Designing a nanobody against a DUF2508 domain-containing protein

Our target is a DUF2508 domain-containing protein from Syntrophomonas: MKICATIWDWACNYLVLKEDDESKKEVSLEDMLQDAHREVQEAENLFARVEDEEMIDYAILNLQAAEKRYNYLLKIMKEQGKAEESLES

Our starting nanobody, numbered sequentially like the target, is: DVQLQASGGGSVQAGGSLRLSCVASQNIYLMTILGWYRQVPGSQRERVALIVSGVVSYAGSVEGRFTISRDNAKNSIYLQMNNLKPEDSAVYYCRADLYKTYWGQGTQVTVSS

This is the structural model for those sequences.
């Protein structure tokens, strides 16, 4: 337990204790790819249901951005597959 | 550059049907946005139907009556317009996006009551 010498140190201890509860998460490339795919599906739903003319441009840009992230992660995953395939040869 | 050639317009009675076609000079598989807009004199061009990433969105005034489709092999997009109303009368423009937005030359649709 960290002990601070002043009232500002007391607030410092309180903030540090909140950060200690962070659990380690292993985020795999597959998990990131699944999350990106879900974001594409959500963006597709927004675009399909948009009614407001001013929201159409946002919906299109949102969908295109989600697709670019998904395609980038897919490209990285394929490059990992090629590297692993070369090691097997 | 992408060149778009629209066709299929004409005159019909209310309740009738028309099918618009738009042929592109490049593979529409490469296009990020495909669609149809319409314009009456004195008004801004308005969205009728769009395809983005295989997802279709329609203006509320045409949903259930109009169907947008594409044929990658023929480099064409289509608009099937059923149960036409006089307020559907306009010049219809196809749209395709690659690096910028490209427009067809327009095809006139006239619906008489």
């Amino acid at each position: 337990m960290k002990i601070c010498a002043t009232i500002w140190d007391w607030a410092c201890n309180y903030l540090v204790l909140k950060e200690d509860d962070e659990s380690k998460k292993e985020v795999s490339l597959e998990d990131m790819l699944q999350d990106a795919h879900r974001e594409v599906q959500e963006a597709e739903n927004l675009f399909a249901r948009v009614e407001d003319e001013e929201m159409i441009d946002y919906a299109i840009l949102n969908l295109q951005a989600a697709e670019k992230r998904y395609n980038y992660l897919l490209k990285i995953m394929k490059e990992q597959g090629k590297a692993e395939e070369s090691l097997e040869s | 550059d992408v060149q778009l050639q629209a066709s299929g317009g004409g005159s019909v009675q209310a309740g009738g049907s028309l099918r618009l076609s738009c042929v592109a000079s490049q593979n529409i598989y490469l296009m990020t946005i495909l669609g149809w807009y319409r314009q009456v004199p004195g008004s801004q061009r308005e969205r009728v139907a769009l395809i983005v990433s295989g997802v279709v969105s329609y203006a509320g005034s045409v949903e259930g009556r109009f169907t947008i489709s594409r044929d990658n092999a023929k480099n064409s997009i289509y608009l099937q317009m059923n149960n036409l109303k006089p307020e559907d009368s306009a010049v219809y423009y196809c749209r395709a996006d690659l690096y910028k937005t490209y427009w067809g030359q327009g095809t006139q649709v006239t619906v008489s009551s």

Every structure and binding effect here is a computed prediction, and none has been measured.

We begin with T32D+V52L. Given these mutations, the variant is expected to surpass the starting design in binding the target. In the binder's CDR2, V52 sits against the target's F47, I60 and L63, and the longer leucine keeps those contacts while also reaching Q64. In CDR1, aspartate grazes the target's Q64 just as threonine does. Better filling of a hydrophobic patch is a plausible explanation, though the mutations arrive together. Both are kept in our best design so far, the incumbent.

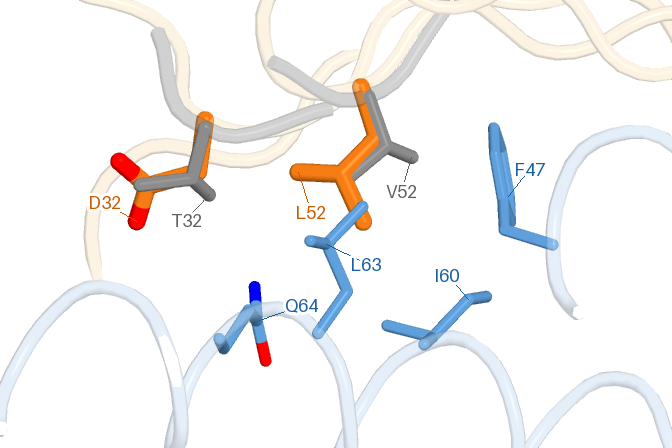
V52L and T32D are shown by target F47, I60, L63 and Q64, with old side chains gray, new ones orange and target residues blue. Only one of the repeated predictions is pictured each time, with dashes for its possible hydrogen bonds; the text follows the consensus of the predictions, so the two can differ.

Upon V55W+Y58M, the complex is predicted to form far less readily. The incumbent's V55 nestles against target E44, F47 and A48, while its Y58 only brushes target V50. The variant cannot be placed reliably, so we can only suspect that tryptophan is too bulky for the valine's spot on the helix.

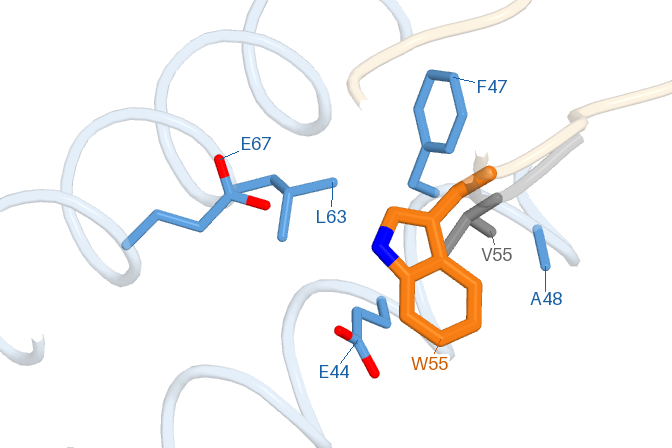
V55W is shown with target E44, F47, A48, L63 and E67.

L50G+S53G is worth a look, because it greatly impairs predicted binding. The binder's L50 rests on target F47, and its S53 hydrogen-bonds to target E67. Glycines remove both side chains and may loosen CDR2 as well. No dependable bound structure emerges.

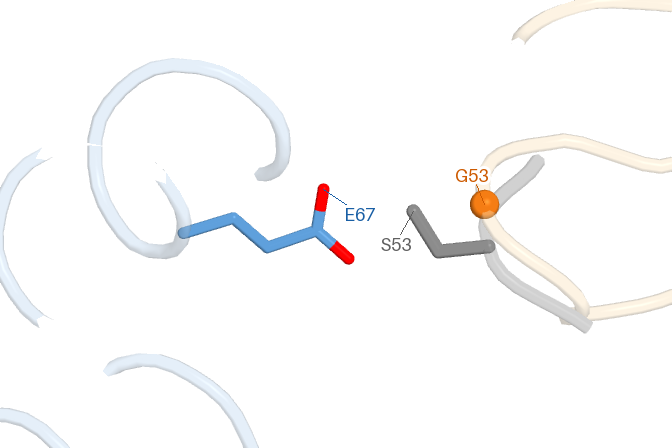
S53G, laid onto the earlier design's pose, is shown with target E67.

Given L50W+L52I, the variant is expected to fall far short of the incumbent. Both binder leucines touch target F47. Tryptophan adds a large ring, and isoleucine moves a branch next to the backbone. Either could spoil the fit, but the binding arrangement is too uncertain to tell.

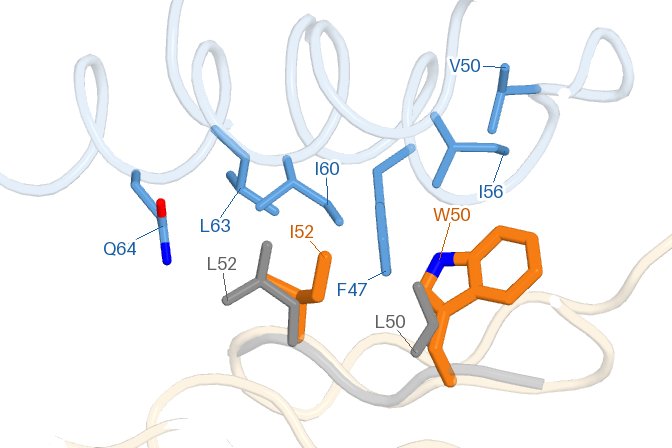
L52I and L50W, laid onto the earlier design's pose, are shown with target F47, V50, I56, I60, L63 and Q64.

Upon V56L+S57N, the complex is predicted to form more readily. Binder position 56 skims target F47 and A48 before and after. Asparagine 57 preserves the serine's contact with F47 and its hydrogen bond to that residue's backbone, and adds a bond to the backbone of target V50. That extra anchor may explain the gain, although the neighbors shift too. The binder's R47 trades the backbone of target V50 for that of E51, its L50 gains target I56, and its L52 loses Q64. We carry both mutations forward.

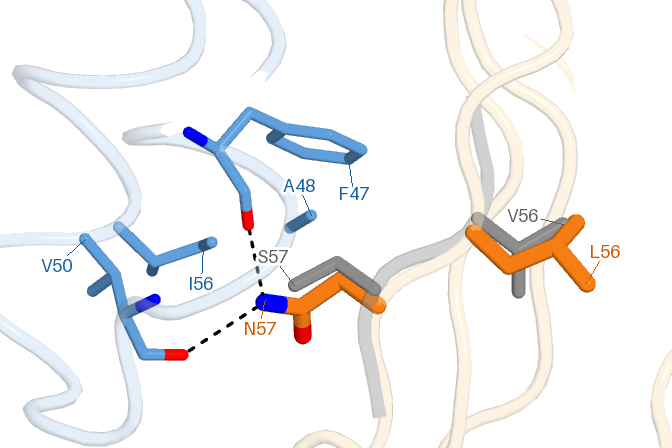
S57N and V56L are shown with target F47, A48, V50 and I56.

D32T+N57Y sharply weakens predicted binding, and leaves no trustworthy picture of the complex. Binder position 32, here returned to threonine, has only a glancing contact with target Q64 to lose. Position 57 is the likelier trouble, since a tyrosine ring can hardly reproduce the asparagine's short-range bonds to the target backbone.

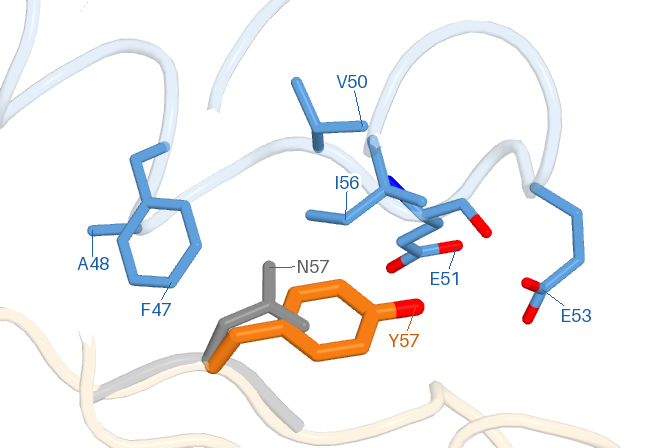
N57Y, laid onto the earlier design's pose, is shown with target F47, A48, V50, E51, E53 and I56.

Given V55Y+L56I, we expect binding far below the incumbent's. The tyrosine still meets target E44 and F47, but exchanges A48 for L63, while binder position 56 keeps its faint contacts. The binder's G60 even gains a backbone hydrogen bond to target E51. Perhaps the ring cannot settle where valine does, beside the small A48.

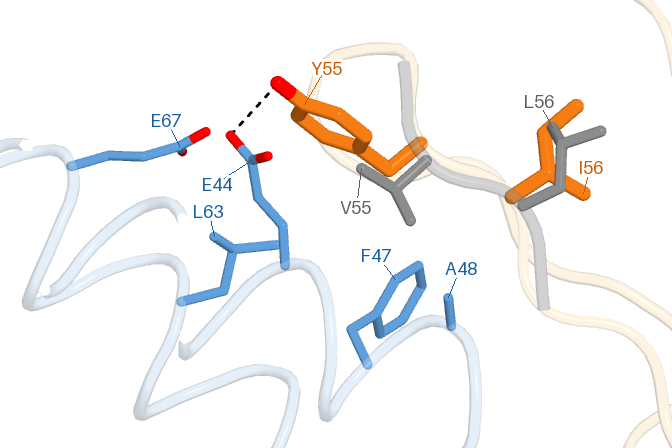
V55Y and L56I are shown with target E44, F47, A48, L63 and E67.

Upon L52I+V55F, the modelled complex forms much less readily. The incumbent's L52 and V55 both lean on target F47, and with both replaced the binder's placement becomes unreliable. The chemistry remains hydrophobic, which suggests that shape matters here.

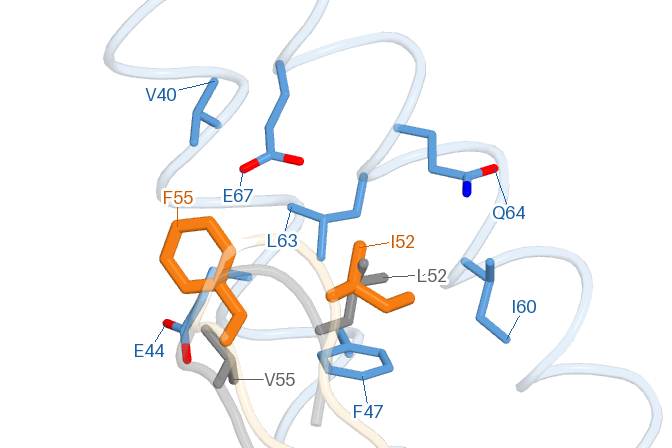
V55F and L52I are shown with target V40, E44, F47, I60, L63, Q64 and E67.

Now consider I33V+N57D, which severely impairs predicted binding and gives no credible bound structure. Valine shortens the binder side chain lying against target I60. Aspartate has the shape of asparagine, but lacks its hydrogen-bond donor and brings a negative charge toward an acidic target loop. That could undo the backbone bonds at position 57.

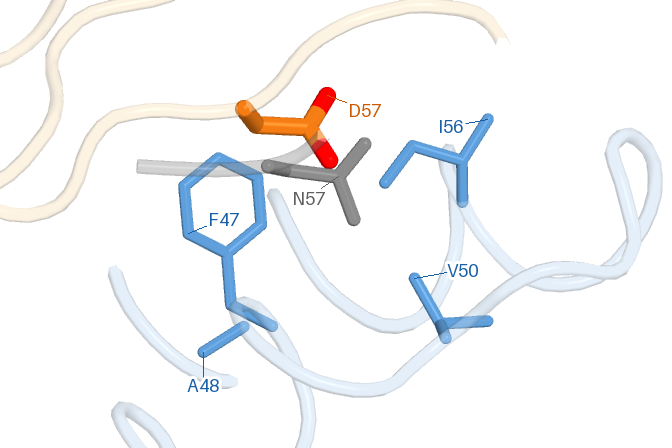
N57D is shown with target F47, A48, V50 and I56.

Given D32Y+S53N, the variant is expected to bind far more weakly than the incumbent. Yet the tyrosine makes fuller contact with target Q64 than aspartate does, and the asparagine retains the serine's hydrogen bond to target E67. The contacts do not explain this loss.

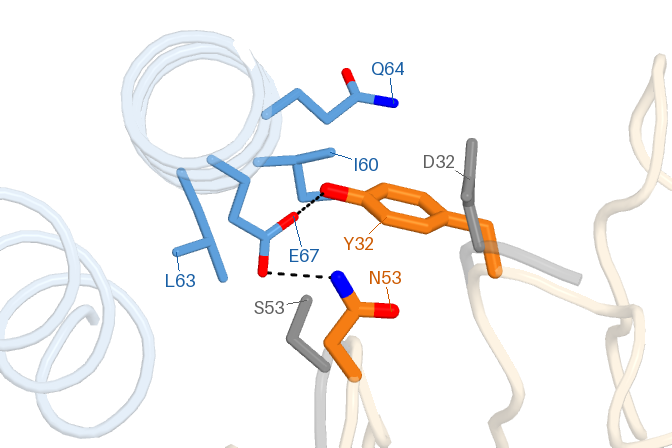
S53N and D32Y are shown with target I60, L63, Q64 and E67.

Upon L52F+S53D, the complex is predicted to form far less readily. Phenylalanine keeps the leucine's partners, target F47, I60 and L63, and adds Q64, while binder G60 gains its backbone bond to target E51. But aspartate 53 gives up the hydrogen bond to E67 and places a negative charge near both target E44 and E67. Repulsion probably contributes.

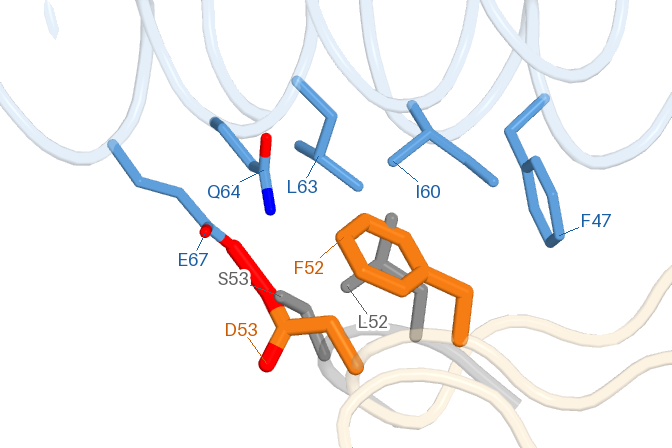
L52F and S53D are shown with target F47, I60, L63, Q64 and E67.

L50V+L52F deserves a look, because it greatly reduces predicted binding. The shorter valine at binder position 50 still touches target F47 but loses target I56. Phenylalanine again extends to Q64. The lost contact may matter, or the ring may fit poorly despite its reach, and this pair cannot separate the two.

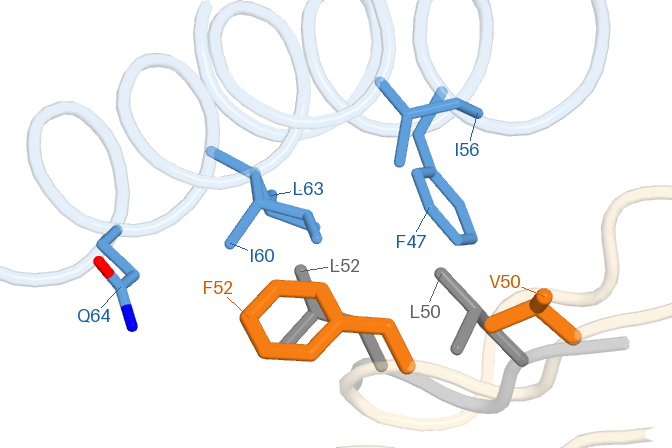
L52F and L50V are shown with target F47, I56, I60, L63 and Q64.

Given D32Q+L52N, the variant is expected to trail the incumbent by a wide margin. Glutamine 32 lies more fully against target Q64. Asparagine 52, however, holds on to F47 alone and lets go of target I60 and L63. A polar amide seems a poor cover for this greasy patch.

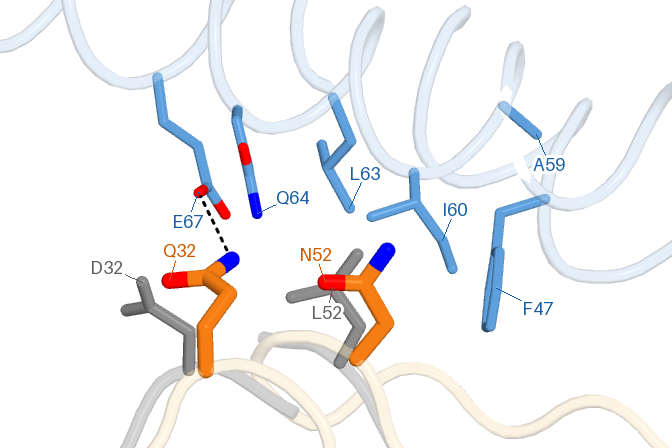
L52N and D32Q are shown with target F47, A59, I60, L63, Q64 and E67.

Upon L52V+N57H, the modelled complex forms much less readily. Valine touches the same target residues as leucine. Histidine lies against target F47 and I56, but loses the asparagine's bonds to the F47 and V50 backbone, and binder R47 loses its bond to the backbone of target E51. Ring contact appears to be a poor substitute for those hydrogen bonds.

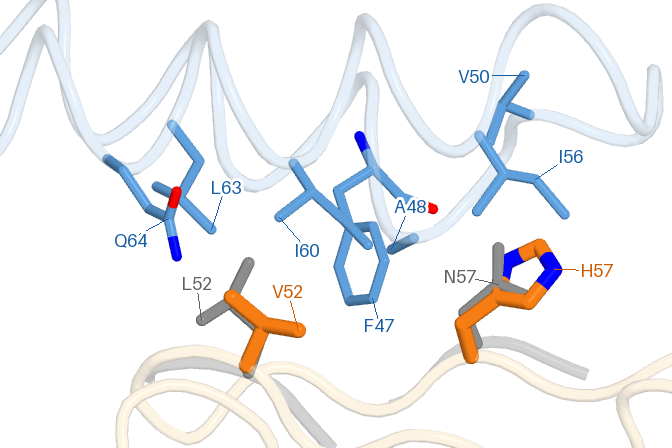
N57H and L52V are shown with target F47, A48, V50, I56, I60, L63 and Q64.

L52M+N57T strongly impairs predicted binding, with no reliable placement on the target. Methionine is a floppier cover for target F47, I60 and L63 than leucine, and threonine may be too short to bridge the backbone of target F47 and V50. Both explanations remain guesses.

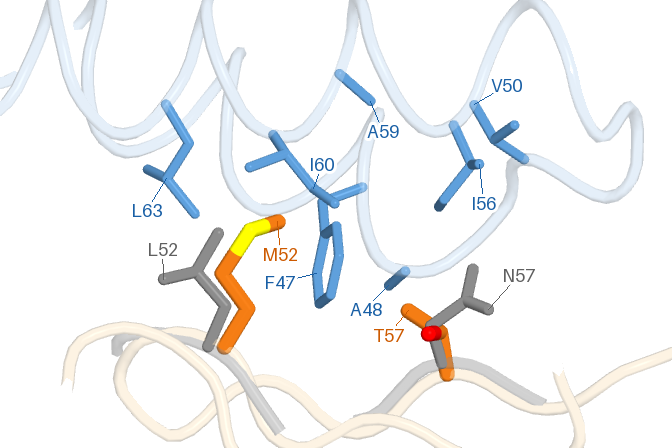
L52M and N57T, laid onto the earlier design's pose, are shown with target F47, A48, V50, I56, A59, I60 and L63.

Given I33V+A59K, the variant is expected to surpass the incumbent. Valine 33 keeps the contact with target I60, and lysine 59 just reaches target E51, where alanine has no steady contact. The binder's R47 gains a salt bridge to E51 and regains its bond to the target V50 backbone. Binder G60 adds a backbone bond to E51, although binder L50 loses target I56.

A firmer hold on this acidic loop may account for the gain. Both mutations enter the incumbent, and seeing valine tolerated here points to N57D as the likelier problem in the earlier I33V pair.

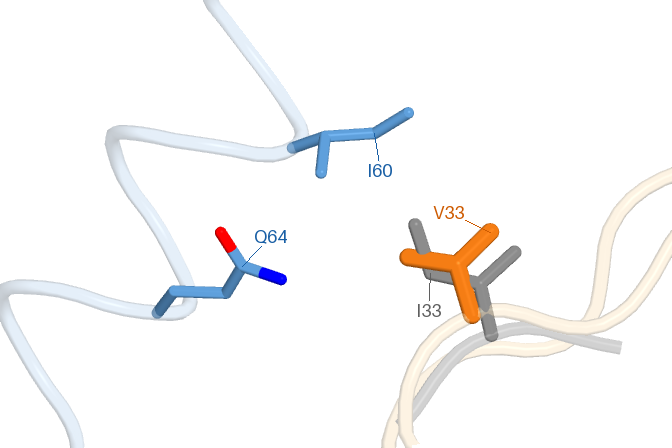
I33V is shown with target I60 and Q64.

Upon I28V+Y29S, the complex is predicted to form about as readily. Neither CDR1 position touches the target steadily, before or after, which fits the lack of effect. The incumbent stays.

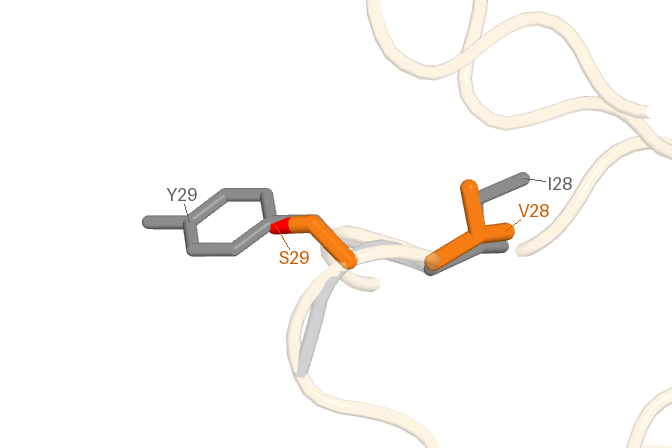
I28V and Y29S are shown, with no target residue close enough to draw.

V55Y+D97N merits a look, because it greatly impairs predicted binding. Tyrosine again trades target A48 for L63. The binder's L52 gains target Q64, while its D32 loses a hydrogen bond that the incumbent makes to that residue. Position 97, in CDR3, has no steady target contact in either form, so suspicion falls on the tyrosine, though an indirect effect of D97N remains possible.

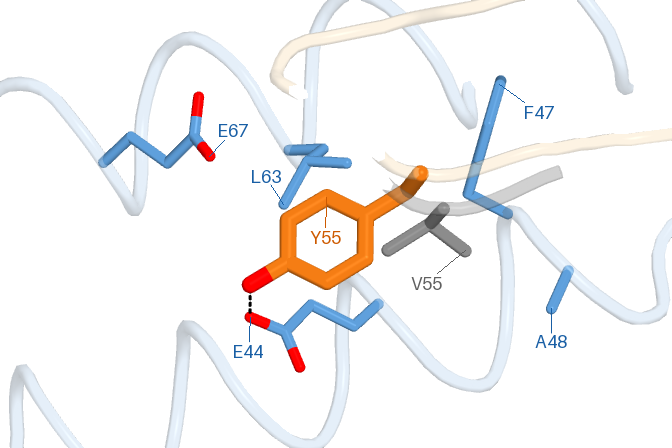
V55Y is shown with target E44, F47, A48, L63 and E67.

The best design overall therefore carries T32D+I33V+V52L+V56L+S57N+A59K, and is predicted to bind far better than the start, with a confidently modelled interface.

Its sequence is: DVQLQASGGGSVQAGGSLRLSCVASQNIYLMDVLGWYRQVPGSQRERVALILSGVLNYKGSVEGRFTISRDNAKNSIYLQMNNLKPEDSAVYYCRADLYKTYWGQGTQVTVSS

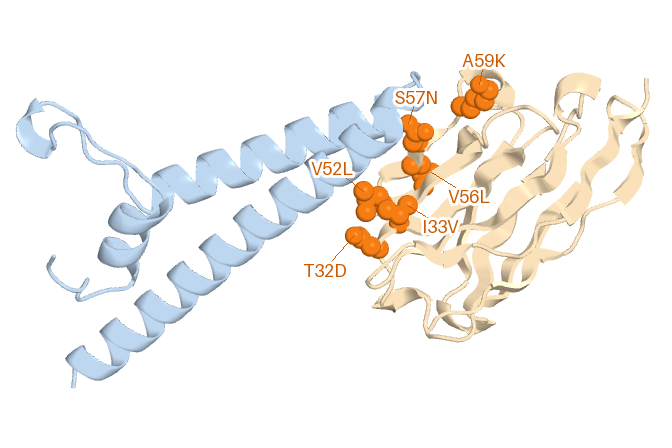
The whole final complex is shown with the target pale blue, the binder pale orange and side chains that differ from the start as orange spheres.

So what does this target want? Remembering that mutations come in pairs, the predictions favor moderately sized aliphatic side chains over its helical patch. Binder L50, L52 and V55 gather around target F47, with L52 extending to I60 and L63, V55 to E44 and A48, and binder V33 also covering I60.

Around that patch, they favor well-placed polar groups. Binder N57 bonds to the backbone of target F47 and V50, the small, neutral S53 to target E67, and D32 to target Q64. The target's acidic E51 and E53 suit positive charge: the binder's framework R47 forms salt bridges to both, with K59 near E51 and the G60 backbone bonding to it. Some like charges remain, with binder D32 near target E67 and binder E46 near target E53.

The predictions argue against aromatic rings at binder positions 50, 52, 55 and 57, acids at 53 and 57, a polar residue at 52, and cutting 50 and 53 back to glycine. Above all, they favor a snug fit around target F47 with the neighboring backbone hydrogen bonds intact.